# Shaping a nanobody against a Cryobacterium protein

Our target is a putative secreted protein from Cryobacterium. The site we are looking at combines a stretch of strands, carrying both hydrophobic and charged side chains, with glycine-rich loops and a loop that presents a proline and a tryptophan side by side.

The target sequence: MVIVTHRVLDNPISGAVVDLPVGDTLEIRLNQIGGAGYLWKVADEPVNVHLDEDRLDHVAGAMPGAAAGRILTFRAVSDGTGRLRLALVRPWEDAPIEQVEVEVNVTA

The starting nanobody: EVQLQASGGGLVQAGGSLRLSCAASRSYFSLLIMGWYRQAPGKQRELVASIFSNGNAYYPDSVKGRFAISRDNAENTVYLQMNSLKPEDTAVYYCNTVDFTFKFFWGQGTQVTVSS

Modelled complex:
Amino acid sequence: MVIVTHRVLDNPISGAVVDLPVGDTLEIRLNQIGGAGYLWKVADEPVNVHLDEDRLDHVAGAMPGAAAGRILTFRAVSDGTGRLRLALVRPWEDAPIEQVEVEVNVTA
Amino acid sequence: EVQLQASGGGLVQAGGSLRLSCAASRSYFSLLIMGWYRQAPGKQRELVASIFSNGNAYYPDSVKGRFAISRDNAENTVYLQMNSLKPEDTAVYYCNTVDFTFKFFWGQGTQVTVSS
Repeated sequence: MVIVTHRVLDNPISGAVVDLPVGDTLEIRLNQIGGAGYLWKVADEPVNVHLDEDRLDHVAGAMPGAAAGRILTFRAVSDGTGRLRLALVRPWEDAPIEQVEVEVNVTA
Repeated sequence: EVQLQASGGGLVQAGGSLRLSCAASRSYFSLLIMGWYRQAPGKQRELVASIFSNGNAYYPDSVKGRFAISRDNAENTVYLQMNSLKPEDTAVYYCNTVDFTFKFFWGQGTQVTVSS
């Protein structure tokens, strides 16, 4: 499979829709509130994508309390429509303070 | 992998103080969110303190003002200073860590017993 293009969403609002050919990637950039213990969780990964990369986005040695970015890269793996659900939540709590749903339409 | 070793528990009289420590493996300590939980007999495990990678801390109301969490990145160690201890603070205390991908690691517990 040849990866052809790369689509980027920066802090998407819930309800975003993305159309991807199979093999293309979707990068989602998110602000985390790490200084208050909130981290982004992939709450629902639909079957038509696969999480390929999950990393922090900030320079080593950043000032304490600065917002830390999160980068999630999904690869489109099969034809169909799926809902990707992300939740901003503290590890010791169940209820998120923010949720984002992205509809991912993958075409062969 | 993170390996955690908690220590410092013991028997103390009500009103007293105790300091717990938790040493972590050195490989990425400064990136971790560290926490202390406790579990009393017949109760669910509950958070008592968390310290974030930026040094800020969170406490539930039951211990706020009495407990203080701190971290020493040079020694890869997190501490829990417990003051004004009450019999209801009696529990097994566990340290844990969570990386930014929601991977959880738990240490062995250390018993704290507060007598009246």

All structures here, and all gains or losses in binding, are computed rather than measured.

At the start, the binder's CDR3 rests Val98, Phe102 and Phe104 against target Pro91, while its Phe100 lies by target Leu56 and Arg70. Binder Leu47, Ser50, Phe52 and Tyr58 gather around target Trp92. We compare each variant with the best design so far, which we call the parent. Mutations always refer to the binder.

## Thr101→His

We begin in CDR3 with Thr101→His, and predicted affinity increases sharply. The threonine only grazes target Asp54 and Arg70, whereas the histidine lies against target Val42 and hydrogen-bonds to Glu45. Its ring offers both a flat face and a donor for a carboxylate, which may explain the gain.

The pose also shifts. Binder Leu32 gains target Leu56 and Arg70, and binder Ile33 gains Gly37, while binder Phe52 leaves Gly35, Ala36 and Trp92. This variant becomes the parent.

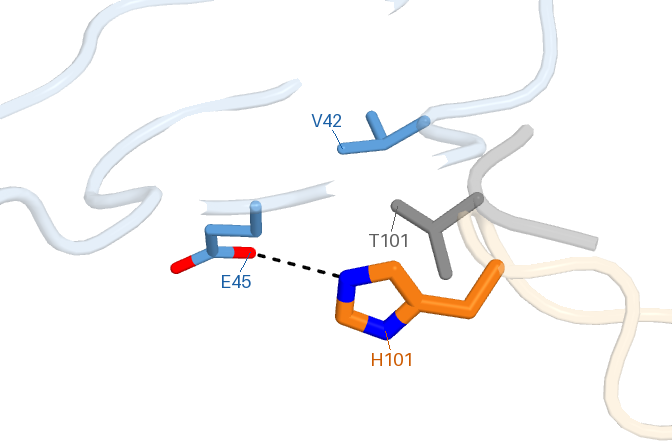
Thr101→His by target Val42 and Glu45, with the old binder overlaid on the new pose, the old side chain gray, the new one orange and target residues blue. Here and below, any dashes link polar atoms that lie close in one sampled model; a bond that most other predictions lack is treated as absent in the text.

## His101→Trp and Phe102→Trp

Next come two CDR3 mutations, His101→Trp and Phe102→Trp. Predicted affinity decreases greatly. In the parent, His101 bonds to target Glu45, and Phe102 nestles among target Leu39, Lys41, Val89 and Pro91. The variant has no reliable pose, so crowding by the larger rings is only a guess.

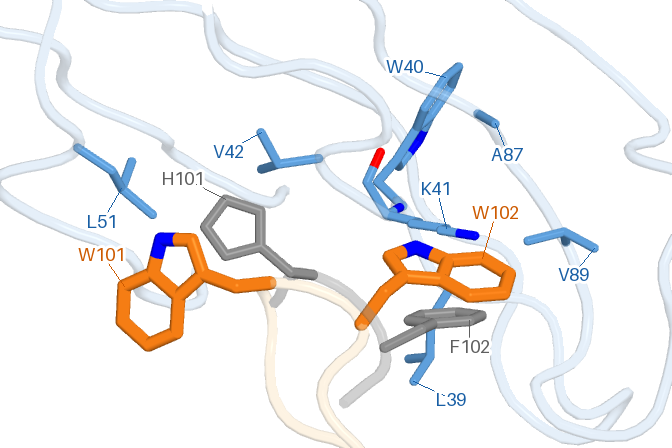
His101→Trp and Phe102→Trp, overlaid on the parent's pose near target Leu39, Lys41, Val42 and Val89.

## Ser30→Lys and Tyr58→Leu

With Ser30→Lys in CDR1 and Tyr58→Leu in CDR2, predicted affinity decreases. Ser30 brushes target Asp54, but the lysine finds no lasting partner despite its complementary charge. Position 58 trades target Arg90 and Trp92 for Gly34, and the binder sits differently. Lost aromatic packing could be the cost, though we cannot separate the mutations.

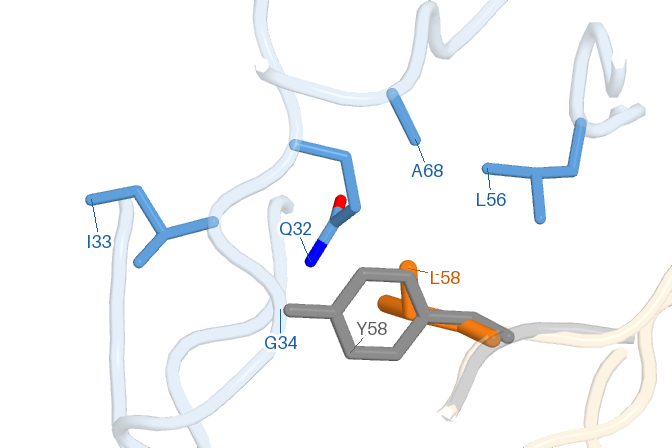
Tyr58→Leu near target Gln32, Ile33 and Gly34, with the old binder overlaid on the new pose.

## Val98→Tyr

Val98→Tyr, in CDR3, brings a large decrease in predicted affinity. The compact valine rests on target Pro91. The tyrosine instead meets target Lys41 and hydrogen-bonds to the backbone of Val42, in a different pose. The new bond apparently does not pay for disturbing the parent's fit.

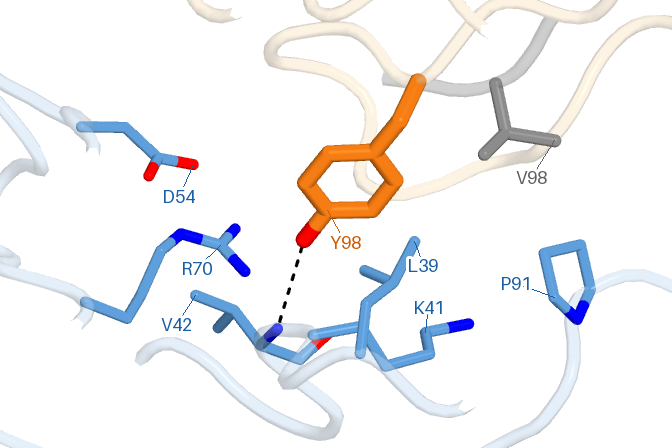
Val98→Tyr with target Lys41, Val42 and Pro91.

## Phe52→Asp

When we make Phe52→Asp in CDR2, predicted affinity decreases steeply. The parent's ring covers target Gly34 and Leu39, and the variant cannot be placed with confidence. Burying a carboxylate beside a leucine would strip it of water without supplying a countercharge, a likely source of trouble.

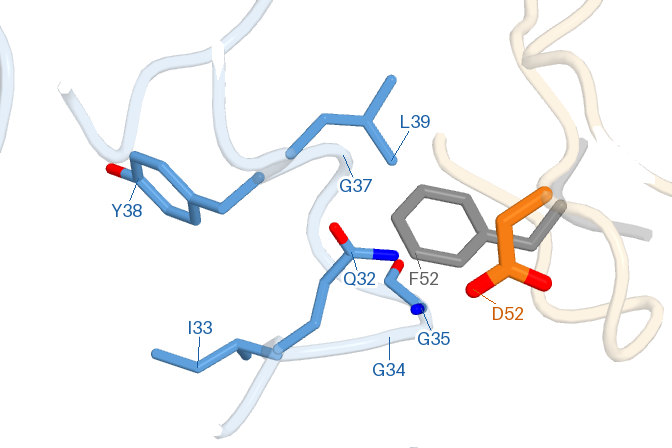
Phe52→Asp, overlaid on the parent's pose near target Gly34, Gly37 and Leu39.

## Ser50→Met

Nearby in CDR2, Ser50→Met decreases predicted affinity by a wide margin. The serine sits against target Trp92, and no dependable pose emerges with methionine. Methionine often pairs well with aromatic rings, so the problem here may be a lack of room.

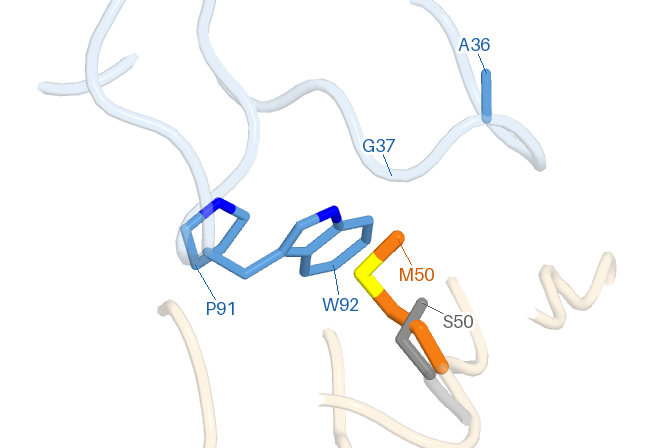
Ser50→Met, overlaid on the parent's pose beside target Pro91 and Trp92.

## Asn56→Asp

Asn56→Asp, also in CDR2, leaves predicted affinity essentially unchanged. The asparagine touches target Gly35. The aspartate keeps that contact, adds Gly34 and hydrogen-bonds to the Gly35 backbone. Elsewhere, binder Ser30 gains a bond to the backbone of target Asp54, while binder Ile33 loses target Gly37. These changes may offset one another, and we keep Asn56.

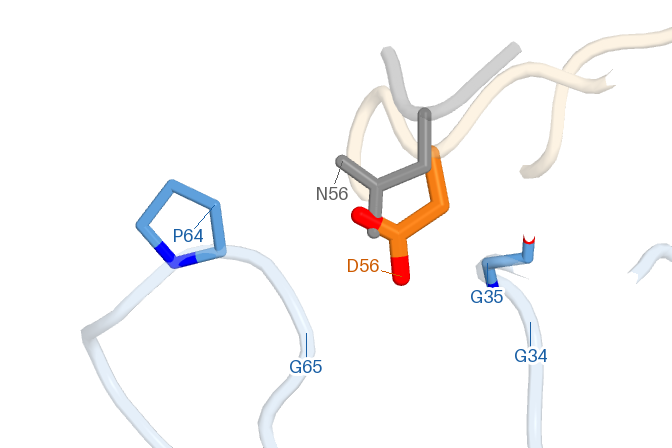
Asn56→Asp with target Gly34, Gly35, Pro64 and Gly65.

## Tyr58→Trp and His101→Trp

Now take Tyr58→Trp in CDR2 together with His101→Trp in CDR3. The decrease in predicted affinity is large. The parent uses Tyr58 against target Arg90 and Trp92, and His101 against target Val42 and Glu45. Without a trustworthy pose, we cannot say which patch fails to accommodate the extra bulk.

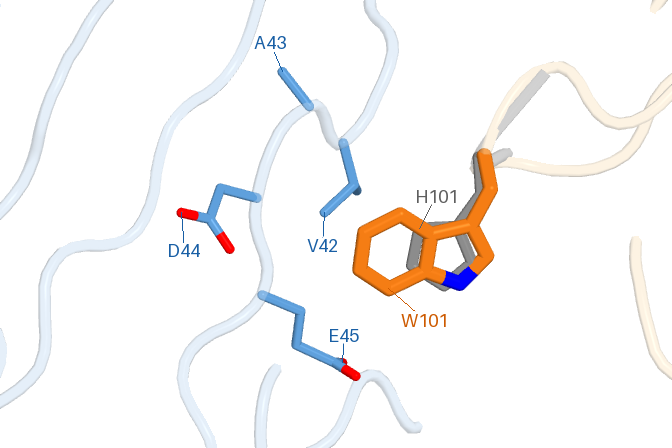
His101→Trp beside target Val42, Ala43, Asp44 and Glu45.

## Phe104→Arg

For Phe104→Arg in CDR3, predicted affinity decreases strongly. The phenylalanine lies on target Pro91, and aromatic faces are good partners for proline rings. The variant's placement is uncertain, but a flexible, charged side chain plausibly makes a poor substitute at this nonpolar contact.

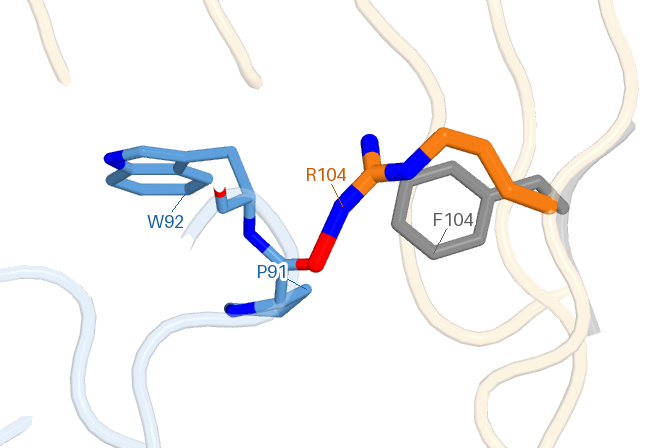
Phe104→Arg with target Pro91 and Trp92.

## Tyr58→Gln

Tyr58→Gln changes this CDR2 position alone, and predicted affinity decreases sharply. We lose the ring that lies against target Arg90 and Trp92, and no convincing pose remains. This is direct evidence that the tyrosine matters, probably because its broad face suits both an arginine and another aromatic.

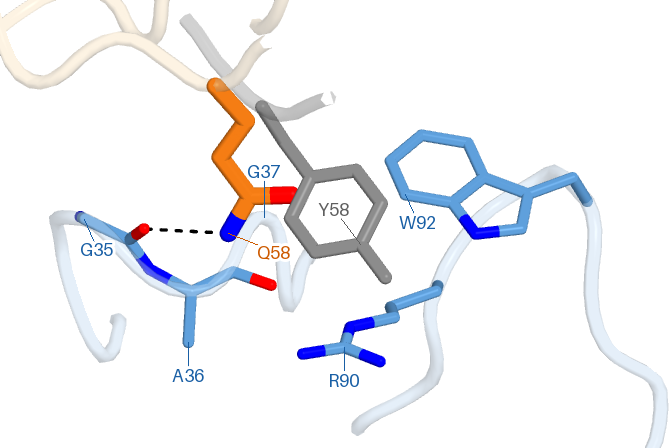
Tyr58→Gln with target Ala36, Arg90 and Trp92.

## Ser53→Met and Tyr58→Leu

Pairing Ser53→Met with Tyr58→Leu in CDR2 greatly decreases predicted affinity. Ser53 only skims target Leu56, and with no settled pose we cannot tell whether methionine would reach further. Removing the tyrosine from target Arg90 and Trp92 is a reasonable suspect, although the methionine may contribute.

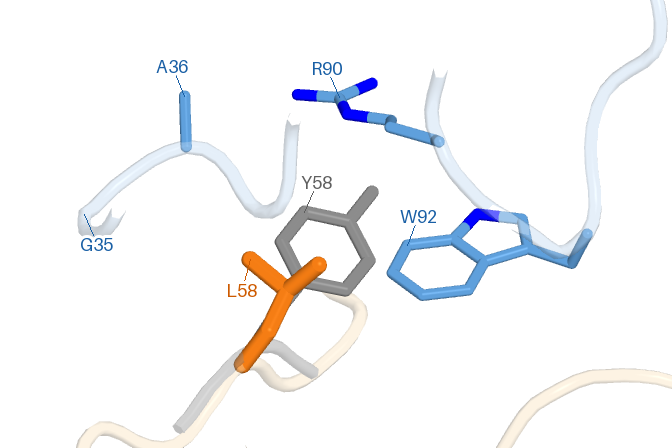
Tyr58→Leu with target Gly35, Ala36, Arg90 and Trp92.

## Ser50→Val and Tyr58→Leu

Here the CDR2 pair is Ser50→Val and Tyr58→Leu, and predicted affinity shows another large decrease. Both original residues touch target Trp92, and the variant yields no clear binding arrangement. Hydrophobic character alone seems insufficient around this tryptophan, where shape probably counts as well.

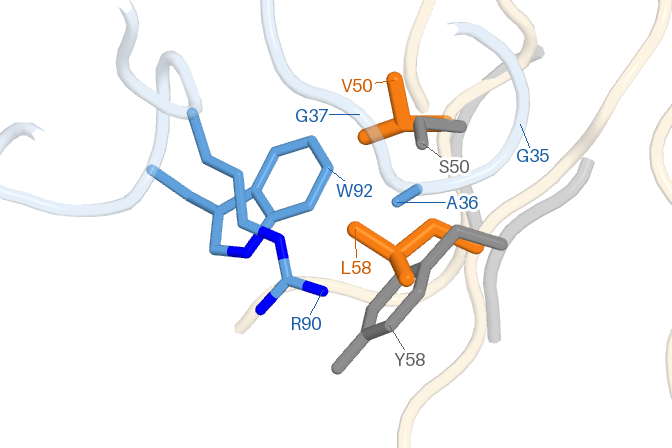
Ser50→Val and Tyr58→Leu, overlaid on the parent's pose near target Arg90 and Trp92.

## Phe52→Trp and Ser53→Asn

Staying in CDR2, we combine Phe52→Trp and Ser53→Asn. Predicted affinity decreases steeply. In the parent, Phe52 meets target Gly34 and Leu39, with Ser53 at the edge of target Leu56. Both replacements are larger and might crowd the glycine-rich loop, but we have no reliable structure to confirm that.

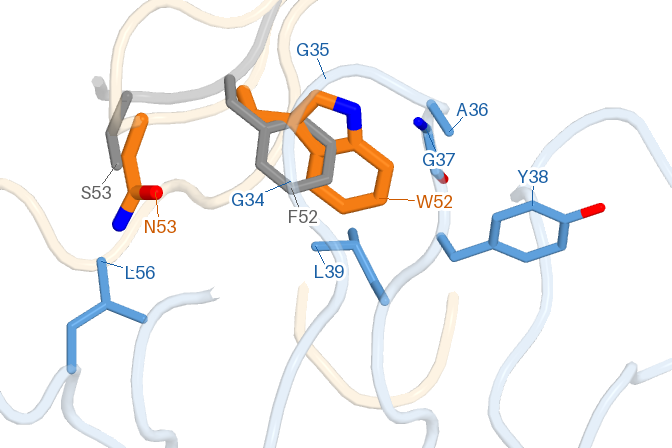
Phe52→Trp and Ser53→Asn, overlaid on the parent's pose near target Gly34, Leu39 and Leu56.

## Ile33→Leu and Asp99→Ser

Ile33→Leu in CDR1 and Asp99→Ser in CDR3 together produce a major decrease in predicted affinity. Ile33 spans target Gly37, Leu39, Pro91 and Trp92, while Asp99 has no consistent target partner. The variant's pose is unresolved. Altered branching could spoil a central fit, or the aspartate could be supporting the shape of its own loop.

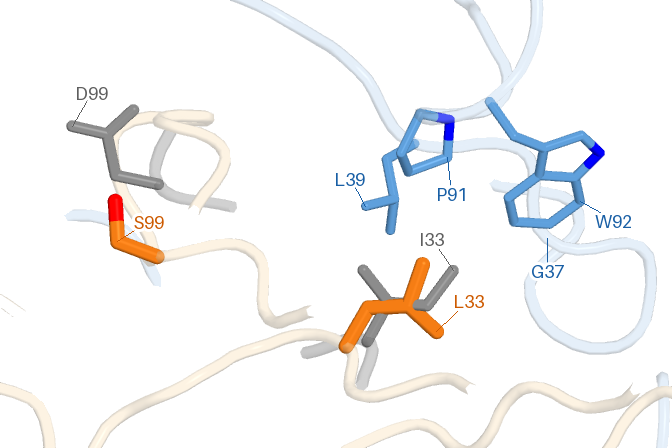
Ile33→Leu and Asp99→Ser with target Gly37, Leu39, Pro91 and Trp92.

## Phe52→Gln and Phe102→Trp

With Phe52→Gln in CDR2 and Phe102→Trp in CDR3, predicted affinity decreases greatly. The glutamine keeps target Leu39 but loses Gly34, and the tryptophan retains target Leu39, Lys41, Val89 and Pro91.

Now look beyond the mutated residues. Binder Ile33 loses target Gly37, and binder Phe100 loses its contacts in the parent, a backbone hydrogen bond with target Val42 and packing against Leu51. The cost may lie partly in these disturbed neighbours.

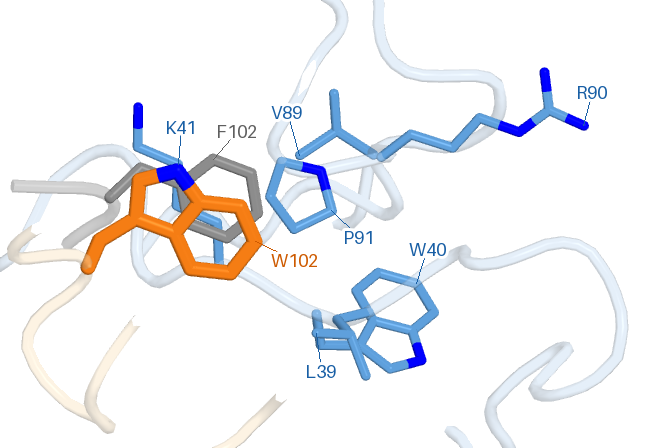
Phe102→Trp among target Leu39, Lys41, Val89 and Pro91.

## Phe104→Tyr

Phe104→Tyr adds a hydroxyl in CDR3, and predicted affinity decreases sharply. The parent's ring contacts target Pro91, while the variant has no well-defined pose. That contact does not explain so large an effect, although both arginine and tyrosine suggest that added polarity is unwelcome here.

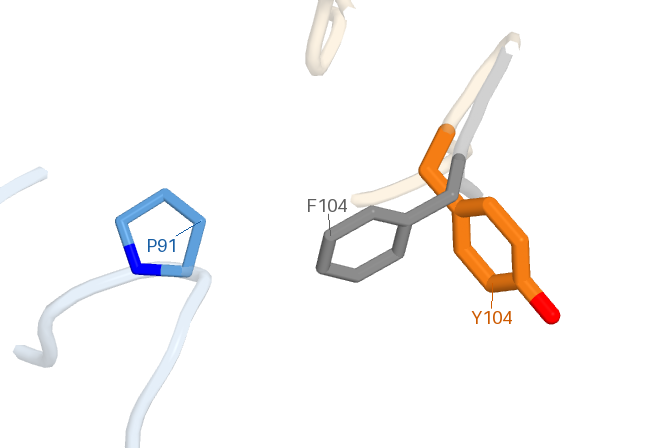
Phe104→Tyr, overlaid on the parent's pose at target Pro91.

## Ser50→Gly and Phe100→Leu

Ser50→Gly in CDR2 comes with Phe100→Leu in CDR3, and the result is a large decrease in predicted affinity. The glycine hardly reaches target Trp92. Position 100 leaves target Val42 and Leu51, instead touching Leu56 and bonding through its backbone to target Gln32 and Arg70.

As the pose shifts, binder Leu32 loses target Leu56 and Arg70, binder Phe52 gains Ala36 and Arg90, and binder Tyr37 exchanges packing on Trp92 for a hydrogen bond. The new contacts seem not to replace what the old ones provide.

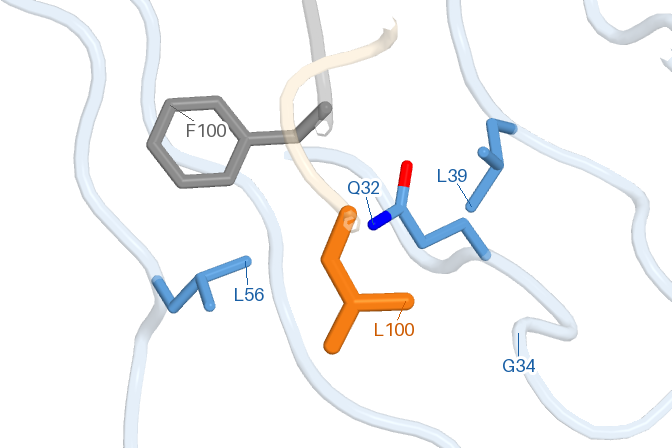
Phe100→Leu near target Gln32, Leu39 and Leu56, with the old binder overlaid on the new pose.

## Phe52→Ile and Asn56→Gly

With Phe52→Ile and Asn56→Gly, both in CDR2, predicted affinity increases. The isoleucine keeps target Leu39 and meets Gly35 and Gly37 in place of Gly34. Where Asn56 rests on target Gly35, the glycine only brushes Gly35, Pro64 and Gly65.

Between the mutations, binder Asn54 now lies against target Gly65 and hydrogen-bonds with it backbone to backbone. Binder Ser30 gains a bond to the backbone of target Asp54, though binder Leu32 and Tyr37 lose target Leu56 and Trp92, respectively. Smaller residues may let CDR2 settle closer to the target's loops, but neither mutation can take the credit alone. We keep both.

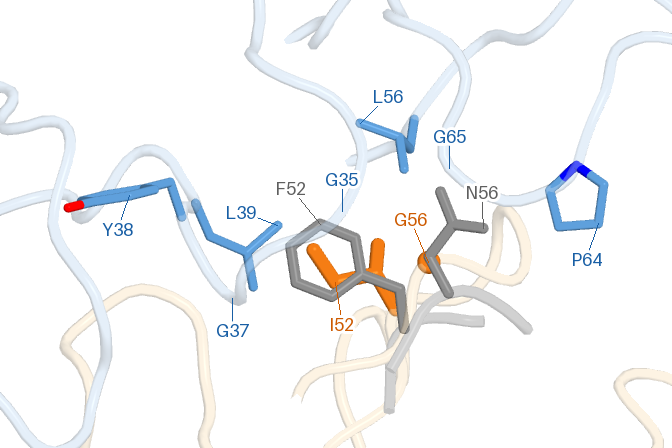
Phe52→Ile and Asn56→Gly with target Gly35, Gly37, Leu39, Pro64 and Gly65.

## What this target wants

The best design overall carries Thr101→His, Phe52→Ile and Asn56→Gly. Its predicted affinity is far above that of the start, and its interface is modelled with confidence.

The final sequence: EVQLQASGGGLVQAGGSLRLSCAASRSYFSLLIMGWYRQAPGKQRELVASIISNGGAYYPDSVKGRFAISRDNAENTVYLQMNSLKPEDTAVYYCNTVDFHFKFFWGQGTQVTVSS

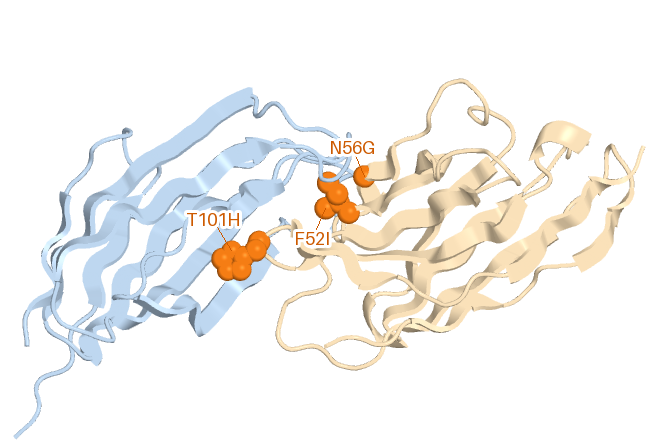
The whole final complex, with the target pale blue, the binder pale orange and side chains that differ from the start as orange spheres.

The predictions favor a closely fitted, largely nonpolar core around target Leu39, Pro91 and Trp92. On the binder, that means a compact Val98, a plain phenyl ring at 104, a small serine at 50 and an aromatic Tyr58, each supported by a single-mutation comparison. Binder Ile33 and Phe102 also sit in this core, although they are changed only alongside other residues.

Along the target's strands, the predictions favor histidine at binder position 101, facing target Val42 and Glu45, with the backbone of binder Phe100 paired to Val42. By the glycine-rich loops, they favor a moderately sized hydrophobic residue at binder position 52 together with glycine at 56.

They disfavor a negative charge at 52, added polarity at 104, extra bulk at 50 or 98, and loss of the ring at 58. Every variant that introduces tryptophan also has lower predicted affinity, always as a double mutation. Above all, the predictions favor adding hydrogen bonds around the edge while keeping the central packing in place.